The starting design was a 67-residue minibinder modelled against a ketosteroid isomerase-like protein from Rhizobium. Its first helix supplied most of the interface, laying hydrophobic side chains on the target with salt bridges at either end, while its second helix added a smaller patch.

Target: MSPAETMATIVALRQQGKMDEAAAYFEEDGVLVIQPDSHAVGRAAIKEGLVALSKVFPVFHISERTVVQAGSIALHHSRWSAQSVGEKGEPVEVGGLTSDVLRQQPDGSWKVAVDNPWGGSILD

Starting binder: SFEGMTPEEKASELRFLRIAERILMFLMKLIDALYEKGKISDDRYEDAIAGAKRYLSIVRRDIRELQ

Predicted starting complex, target first:
């Protein structure tokens, strides 16, 4: 499974509400950047962060993906969009660009070391 | 609704909702910043902010009911 396929699998599991399974694709000490001031560290905290993200964005899509691999490290970016409800009940689209780091495991598989849904926007 | 939830289930839901509240507050700041930089249109900004505010109101109501 490639780095891109690993990220796509996590997204699919999240969309199915399978947050324990999604969190298992993170490293044991992996990090989810759920907001700039506070990171979810470790699979249990990551699961809680994924549940919270699904409450905020119950419907989301990935439209673009790119991976740059340097040996056992992969930098992953994706464009996501999510729907919320507008003032008059209409669907309203929001979105962003991720910056994620995967690390290759001894068995050749990939796990997420850092999942950053906000990308460079965490500086804004 | 929260009827029939155990104390443990209520505590877990409250933790999830507090994280969601913080995410929504950060999202609103991010939307403001993108608008100030000209990255999203007036219409997209107003719709996104209104949607985020509505969701935040729901989350805060649920938090109050679980406390």
């Amino acid at each position: 499974m490639s780095p891109a396929e690993t990220m796509a699998t996590i997204v699919a599991l999240r969309q199915q509400g399978k947050m324990d399974e999604a969190a298992a694709y993170f490293e044991e000490d992996g990090v989810l950047v759920i907001q700039p001031d506070s990171h979810a560290v470790g699979r249990a905290a990551i699961k809680e962060g994924l549940v919270a993200l699904s409450k905020v964005f119950p419907v989301f899509h990935i439209s673009e993906r790119t991976v740059v691999q340097a040996g056992s490290i992969a930098l992953h970016h994706s464009r996501w969009s999510a729907q919320s409800v507008g003032e008059k009940g209409e669907p309203v689209e929001v979105g962003g660009l991720t910056s994620d780091v995967l690390r290759q495991q001894p068995d050749g598989s990939w796990k997420v070391a850092v999942d950053n849904p906000w990308g460079g926007s965490i500086l804004d | 609704s929260f009827e029939g939830m155990t104390p443990e289930e209520k505590a877990s839901e409250l933790r999830f909702l507090r994280i969601a509240e913080r995410i929504l507050m950060f999202l609103m700041k991010l939307i403001d910043a993108l608008y100030e930089k000209g990255k999203i249109s007036d219409d997209r900004y107003e719709d996104a902010i209104a949607g985020a505010k509505r969701y935040l109101s729901i989350v805060r109501r649920d938090i109050r009911e679980l406390q």

All structures and binding effects described here were computed, not measured.

## Trial 1: I19L

The edit I19L, in the first helix, was predicted to be deleterious and was dropped. Ile19 had rested against target Ile34, Glu48 and Ala52. Leucine differs only in branching, but the variant could not be placed reliably, so its contacts offered no explanation.

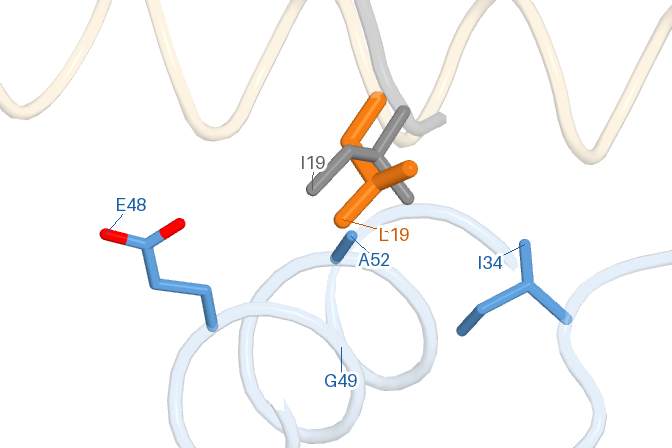
I19L near target Ile34, Glu48 and Ala52, with the old side chain gray, the new one orange and target residues blue. Here and below, any dashes link polar atoms that lie close in one sampled model; the description keeps to bonds found in a majority of the models.

## Trial 2: F16Q

Computed binding rose sharply with F16Q, which became the baseline. In the first helix, Phe16 had lain against target Glu48, Val51 and Lys55. Glutamine kept the first two contacts, and binder Leu17 now met the lysine. A polar amide probably suited this charged surface better than an aromatic ring.

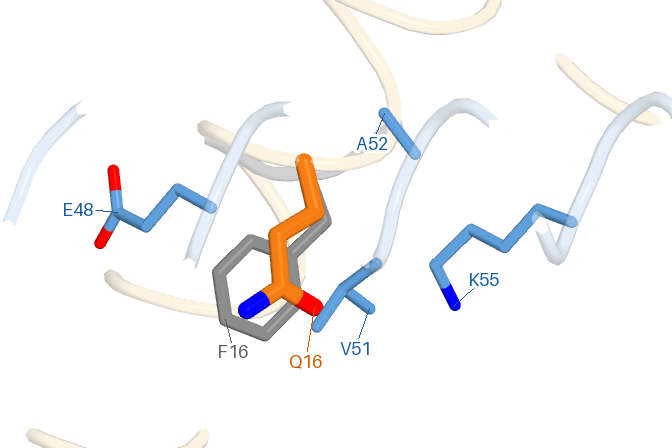
F16Q beside target Glu48, Val51 and Lys55.

## Trial 3: D47N

In the second helix, D47N was predicted to be neutral and was not kept. Asp47 had sat near the like charge of target Glu90, whereas asparagine only grazed target Pro91. Any repulsion relieved was apparently minor.

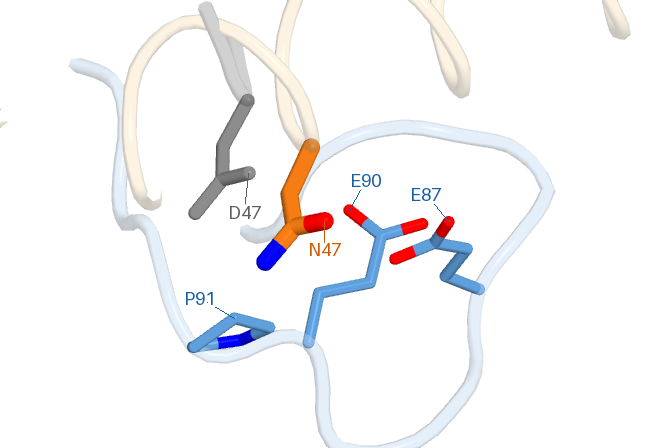
D47N near target Glu87, Glu90 and Pro91.

## Trial 4: A20Y

The A20Y variant was predicted to bind far worse, so alanine stayed. From the first helix, Ala20 had just brushed target Ala52 and Val56. Tyrosine pressed against target Lys55 and Val56, and although contacts formed elsewhere, binder Glu13 and Leu17 lost that lysine and binder Gln16 lost target Val51. The large ring may have crowded its neighbours away.

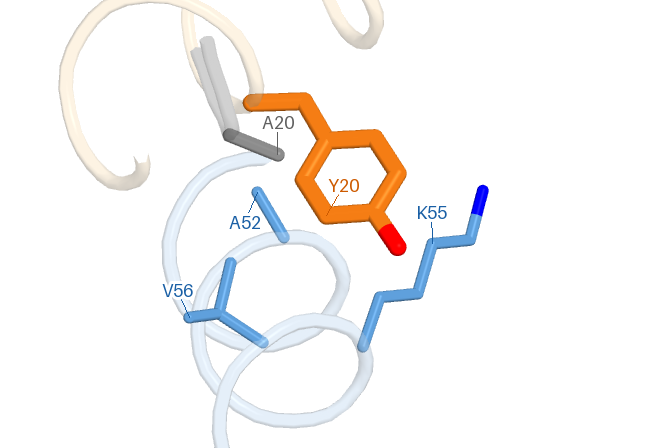
A20Y with target Ala52, Lys55 and Val56.

## Trial 5: F26W

F26W left computed binding about level, and the baseline stood. In the first helix, tryptophan retained phenylalanine's contacts with target Gln35, Pro36 and Trp118 and also reached Ser121 and Ile122. Binder Arg54 gained a salt bridge to target Glu87, while binder Tyr55 left target Val56. The wider footprint brought no net advantage.

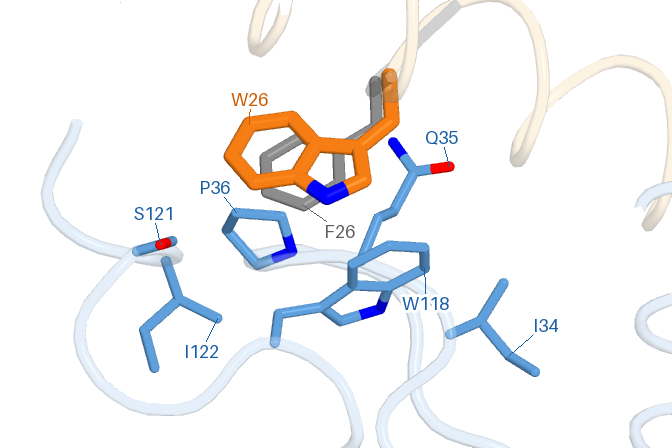
F26W among target Gln35, Pro36, Trp118, Ser121 and Ile122.

## Trial 6: D47M

The prediction for D47M was neutral, and aspartate remained. Methionine removed the charge near target Glu90 but only skimmed target Pro91 and Val92, probably burying too little hydrophobic surface to matter.

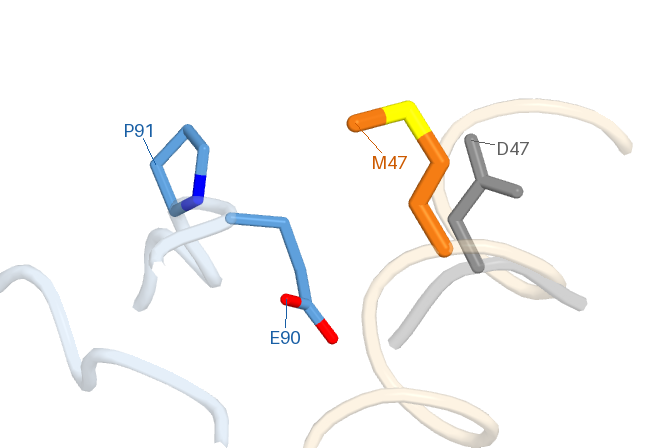
D47M near target Glu90 and Pro91.

## Trial 7: R44H

Computed binding hardly moved with R44H, a second-helix edit that was set aside. Arginine had made glancing contact with target Glu93, and histidine hydrogen-bonded to that residue's backbone. Such a bond may gain little when it replaces one to water.

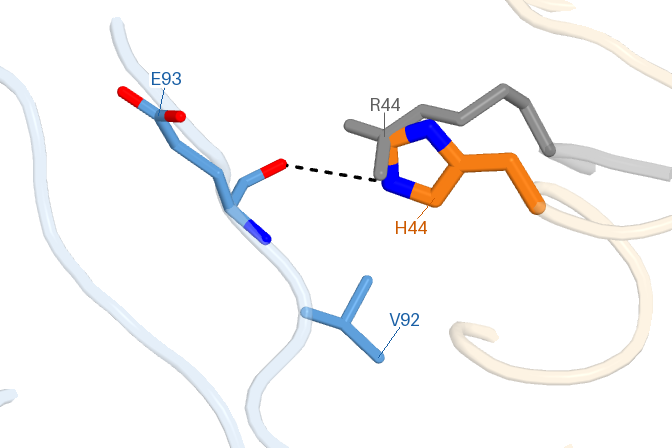
R44H beside target Val92 and Glu93.

## Trial 8: L30E

L30E was predicted to be beneficial and joined the baseline. Leu30, late in the first helix, had leaned on target Trp118 and Ser121, whereas glutamate had no lasting partner. Binder Arg22, Ile23 and Leu27 gained packing against target Ser38, Phe57 and Ser84, respectively, while binder Ile19, Ile23 and Phe26 gave up other contacts. The benefit may have come from the helix settling differently.

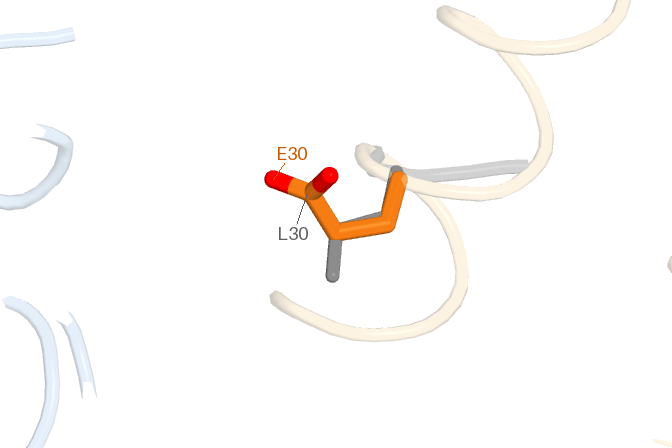
L30E with the old binder laid onto the new pose and no target residue close enough to draw.

## Trial 9: F26Y

The F26Y variant was predicted to bind about as well as the baseline and was not retained. Both rings lay against target Gln35 and Trp118, so the hydroxyl seemed to add little. Binder Arg22 lost its hydrogen bond to target Ser38 without evident cost.

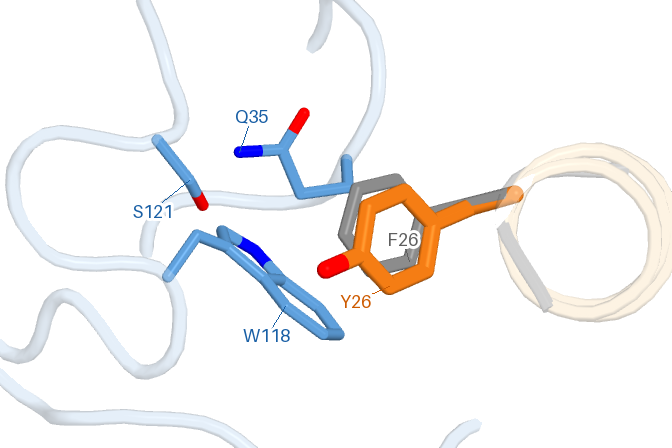
F26Y near target Gln35, Trp118 and Ser121.

## Trial 10: R44Y

Computed binding fell steeply with R44Y, which was discarded. In this baseline, Arg44 hydrogen-bonded to the backbone of target Pro91. Tyrosine instead packed against target Val92 and Glu93, bonding to the latter's backbone. Binder Ile23, Leu27 and Ile40 lost target Phe57, Ser84 and Val92, respectively, though other contacts formed. Histidine had made the same backbone bond harmlessly in an earlier baseline, which suggested that the larger ring disturbed the binder's seating.

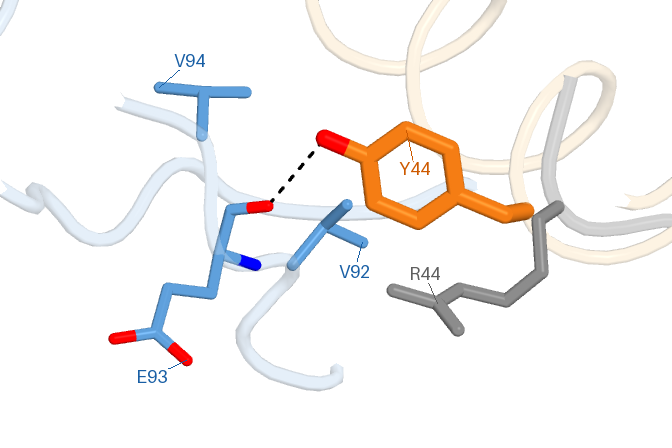
R44Y near target Val92, Glu93 and Val94, with the old binder laid onto the new pose.

## Trial 11: Y55R

Y55R, in the second helix, was predicted to be neutral, and tyrosine stayed. Tyr55 had touched target Lys55 and hydrogen-bonded to its backbone. Arginine bonded to the backbone of target Val56, while binder Gln16 picked up a bond to the lysine, apparently an even exchange.

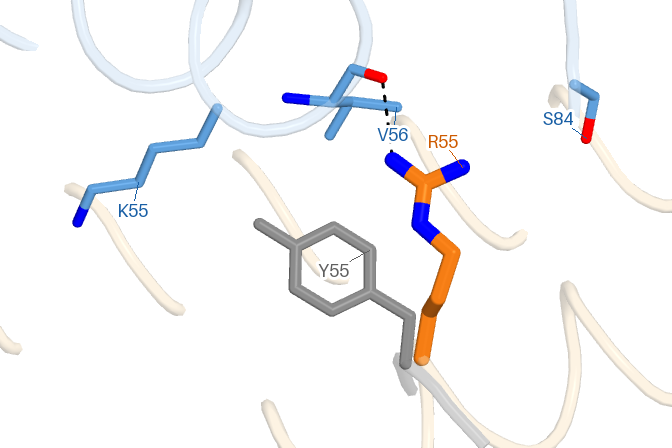
Y55R with target Lys55, Val56 and Ser84.

## Trial 12: I19Y

With I19Y the design was predicted to bind better, and it became the baseline. Isoleucine had contacted target Ile34, Gly49 and Ala52. Tyrosine gave up Ala52 but extended to target Ala40 and Glu48. Its broad ring plausibly filled this site between strand and helix more fully, outweighing the lost hydrogen bond from binder Arg22 to target Ser38.

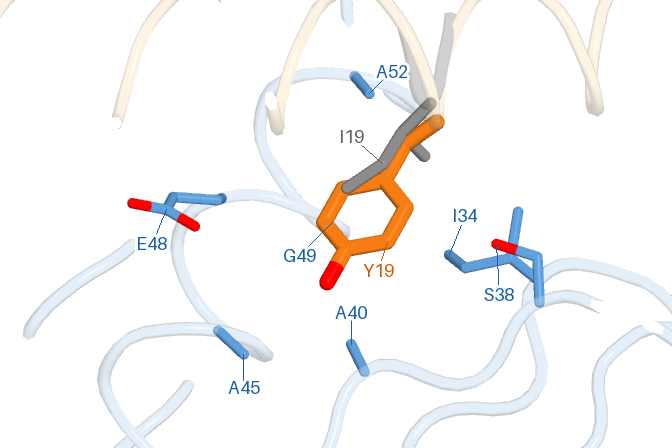
I19Y among target Ile34, Ala40, Glu48, Gly49 and Ala52.

## Trial 13: R22H

R22H made little difference to computed binding and was left out. At this first-helix position, histidine preserved the packing against target Gln35 and Ser38 but lacked arginine's salt bridge to target Asp37. That charge pair appeared dispensable.

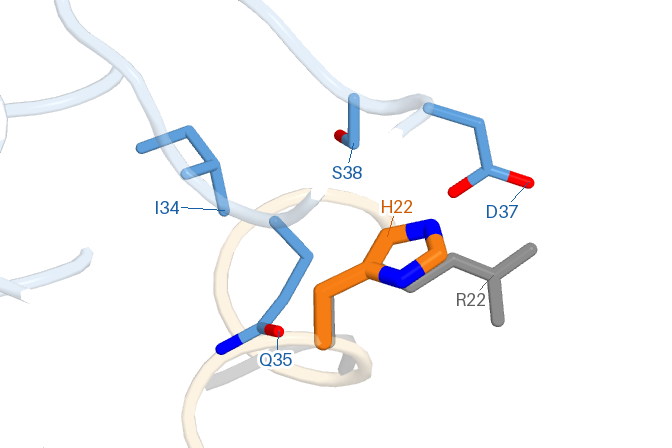
R22H beside target Gln35, Asp37 and Ser38.

## Trial 14: S12H

Computed binding went down with S12H, so serine was retained early in the first helix. Both residues hydrogen-bonded to target Glu48, and histidine also packed against it. These contacts did not explain the decline.

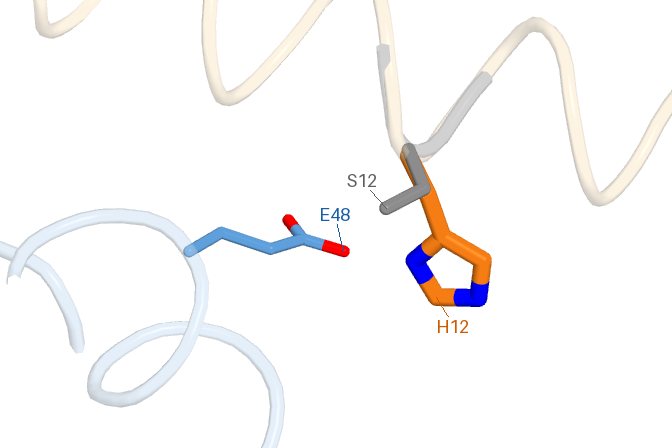
S12H next to target Glu48.

## Trial 15: Q16Y

Q16Y was predicted to be deleterious and was not adopted. Glutamine had contacted target Glu48 and Val51, whereas tyrosine lay across Val51, Ala52 and Lys55. Binder Tyr55 also lost its bond to that lysine's backbone. Together with the phenylalanine result, this suggested that aromatic rings fitted position 16 poorly.

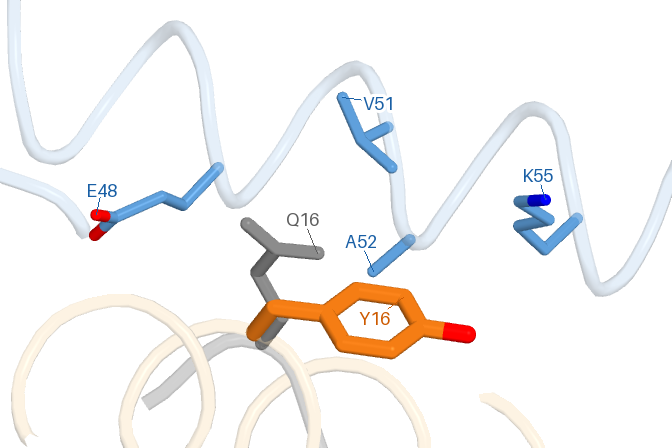
Q16Y with target Glu48, Val51, Ala52 and Lys55.

## Trial 16: Y19G

The Y19G variant was predicted to bind worse, and tyrosine stayed. Its packing against target Ile34, Ala40, Glu48 and Gly49 gave way to glycine's faint contact with Ile34 and Ala52. Binder Ala20 now reached target Lys55, but glycine probably left a gap and may have loosened the helix.

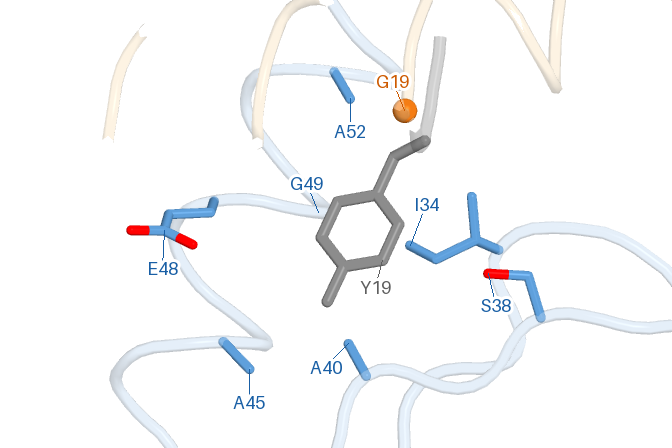
Y19G among target Ile34, Ala40, Glu48, Gly49 and Ala52.

## Trial 17: R15V

A neutral effect was predicted for R15V, in the first helix, leaving the baseline unchanged. Valine still touched target Glu48 but could not form arginine's salt bridge. Binder Gln16 gained a hydrogen bond to the same glutamate, perhaps compensating.

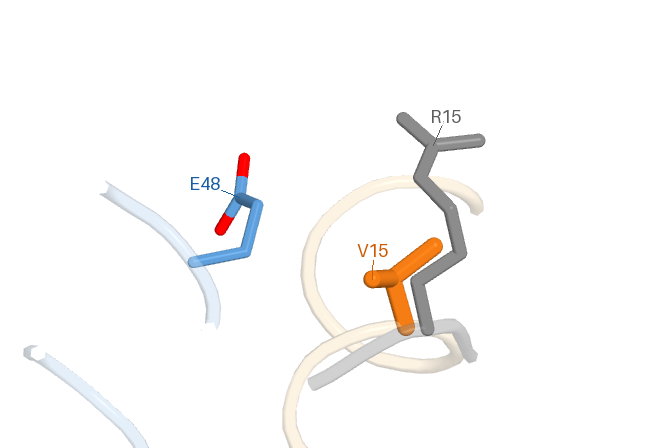
R15V next to target Glu48.

## Trial 18: F26Y

Repeated on the baseline containing Tyr19, F26Y was again predicted to be neutral and was not kept. Either ring contacted target Gln35, Trp80 and Trp118, consistent with a site that accepted several aromatic side chains.

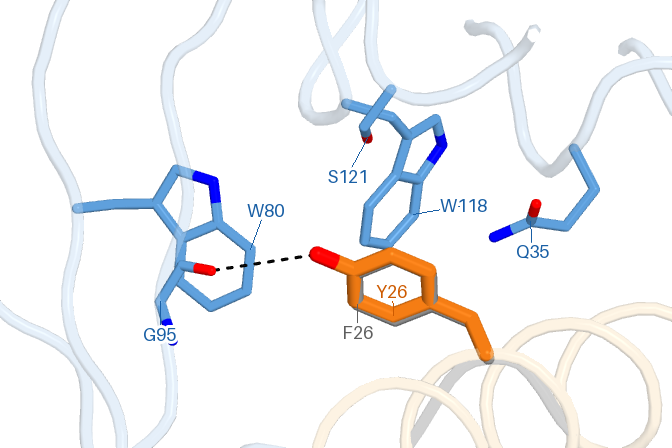
F26Y near target Gln35, Trp80 and Trp118.

## Trial 19: E13Q

E13Q sent computed binding far down and was rejected. Glu13, early in the first helix, had only light contact with target Lys55 in this baseline, and glutamine had no stable partner. The binder shifted, and its Asp47 lost a backbone hydrogen bond to target Glu87. The negative charge may have helped orient the binder, though so faint a contact did not account for the size of the effect.

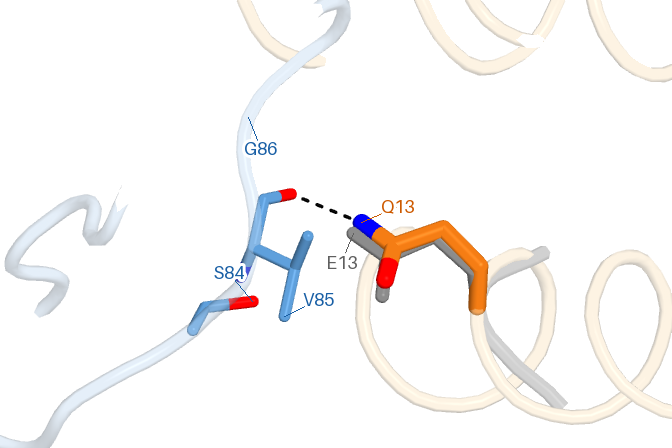
E13Q with target Ser84, Val85 and Gly86, showing the old binder laid onto the new pose.

## The final design and the target's preferences

The best design in the series carried F16Q, I19Y and L30E and was predicted to bind far better than the start, with a confidently modelled interface.

Final binder: SFEGMTPEEKASELRQLRYAERILMFLMKEIDALYEKGKISDDRYEDAIAGAKRYLSIVRRDIRELQ

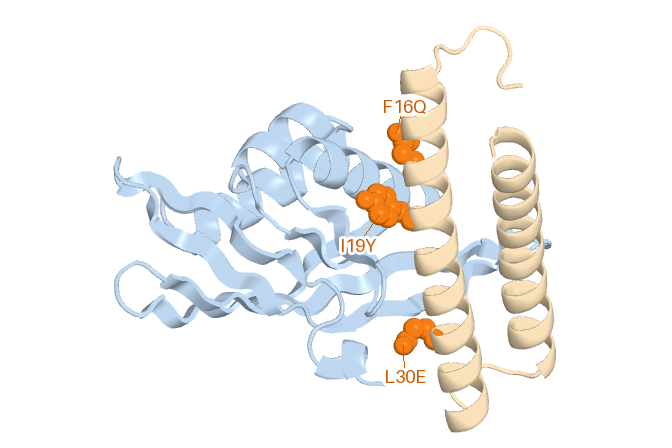
The final complex, with the target pale blue, the binder pale orange and side chains that differ from the start as orange spheres.

The predictions favored a first helix with a hydrophobic centre. Binder Tyr19 spanned target Ile34, Ala40, Glu48 and Gly49, and any of the three aromatics tried at position 26 served against target Trp118. Binder Ile23, Leu24 and Leu27 covered the patch around target Val56 and Phe57, although they were never varied. Around this centre, the preferred binder residues were small or polar: Ser12, Glu13, Gln16, Ala20 and Glu30. The second helix contributed hydrogen bonds to the target backbone through Arg44, Asp47 and Tyr55, yet each tolerated at least one replacement, as did the salt-bridging Arg15 and Arg22.

The predictions argued against leucine or glycine at binder position 19, histidine at 12, large aromatic rings at 16, 20 and 44, and exchanging the acid at 13 for its neutral amide.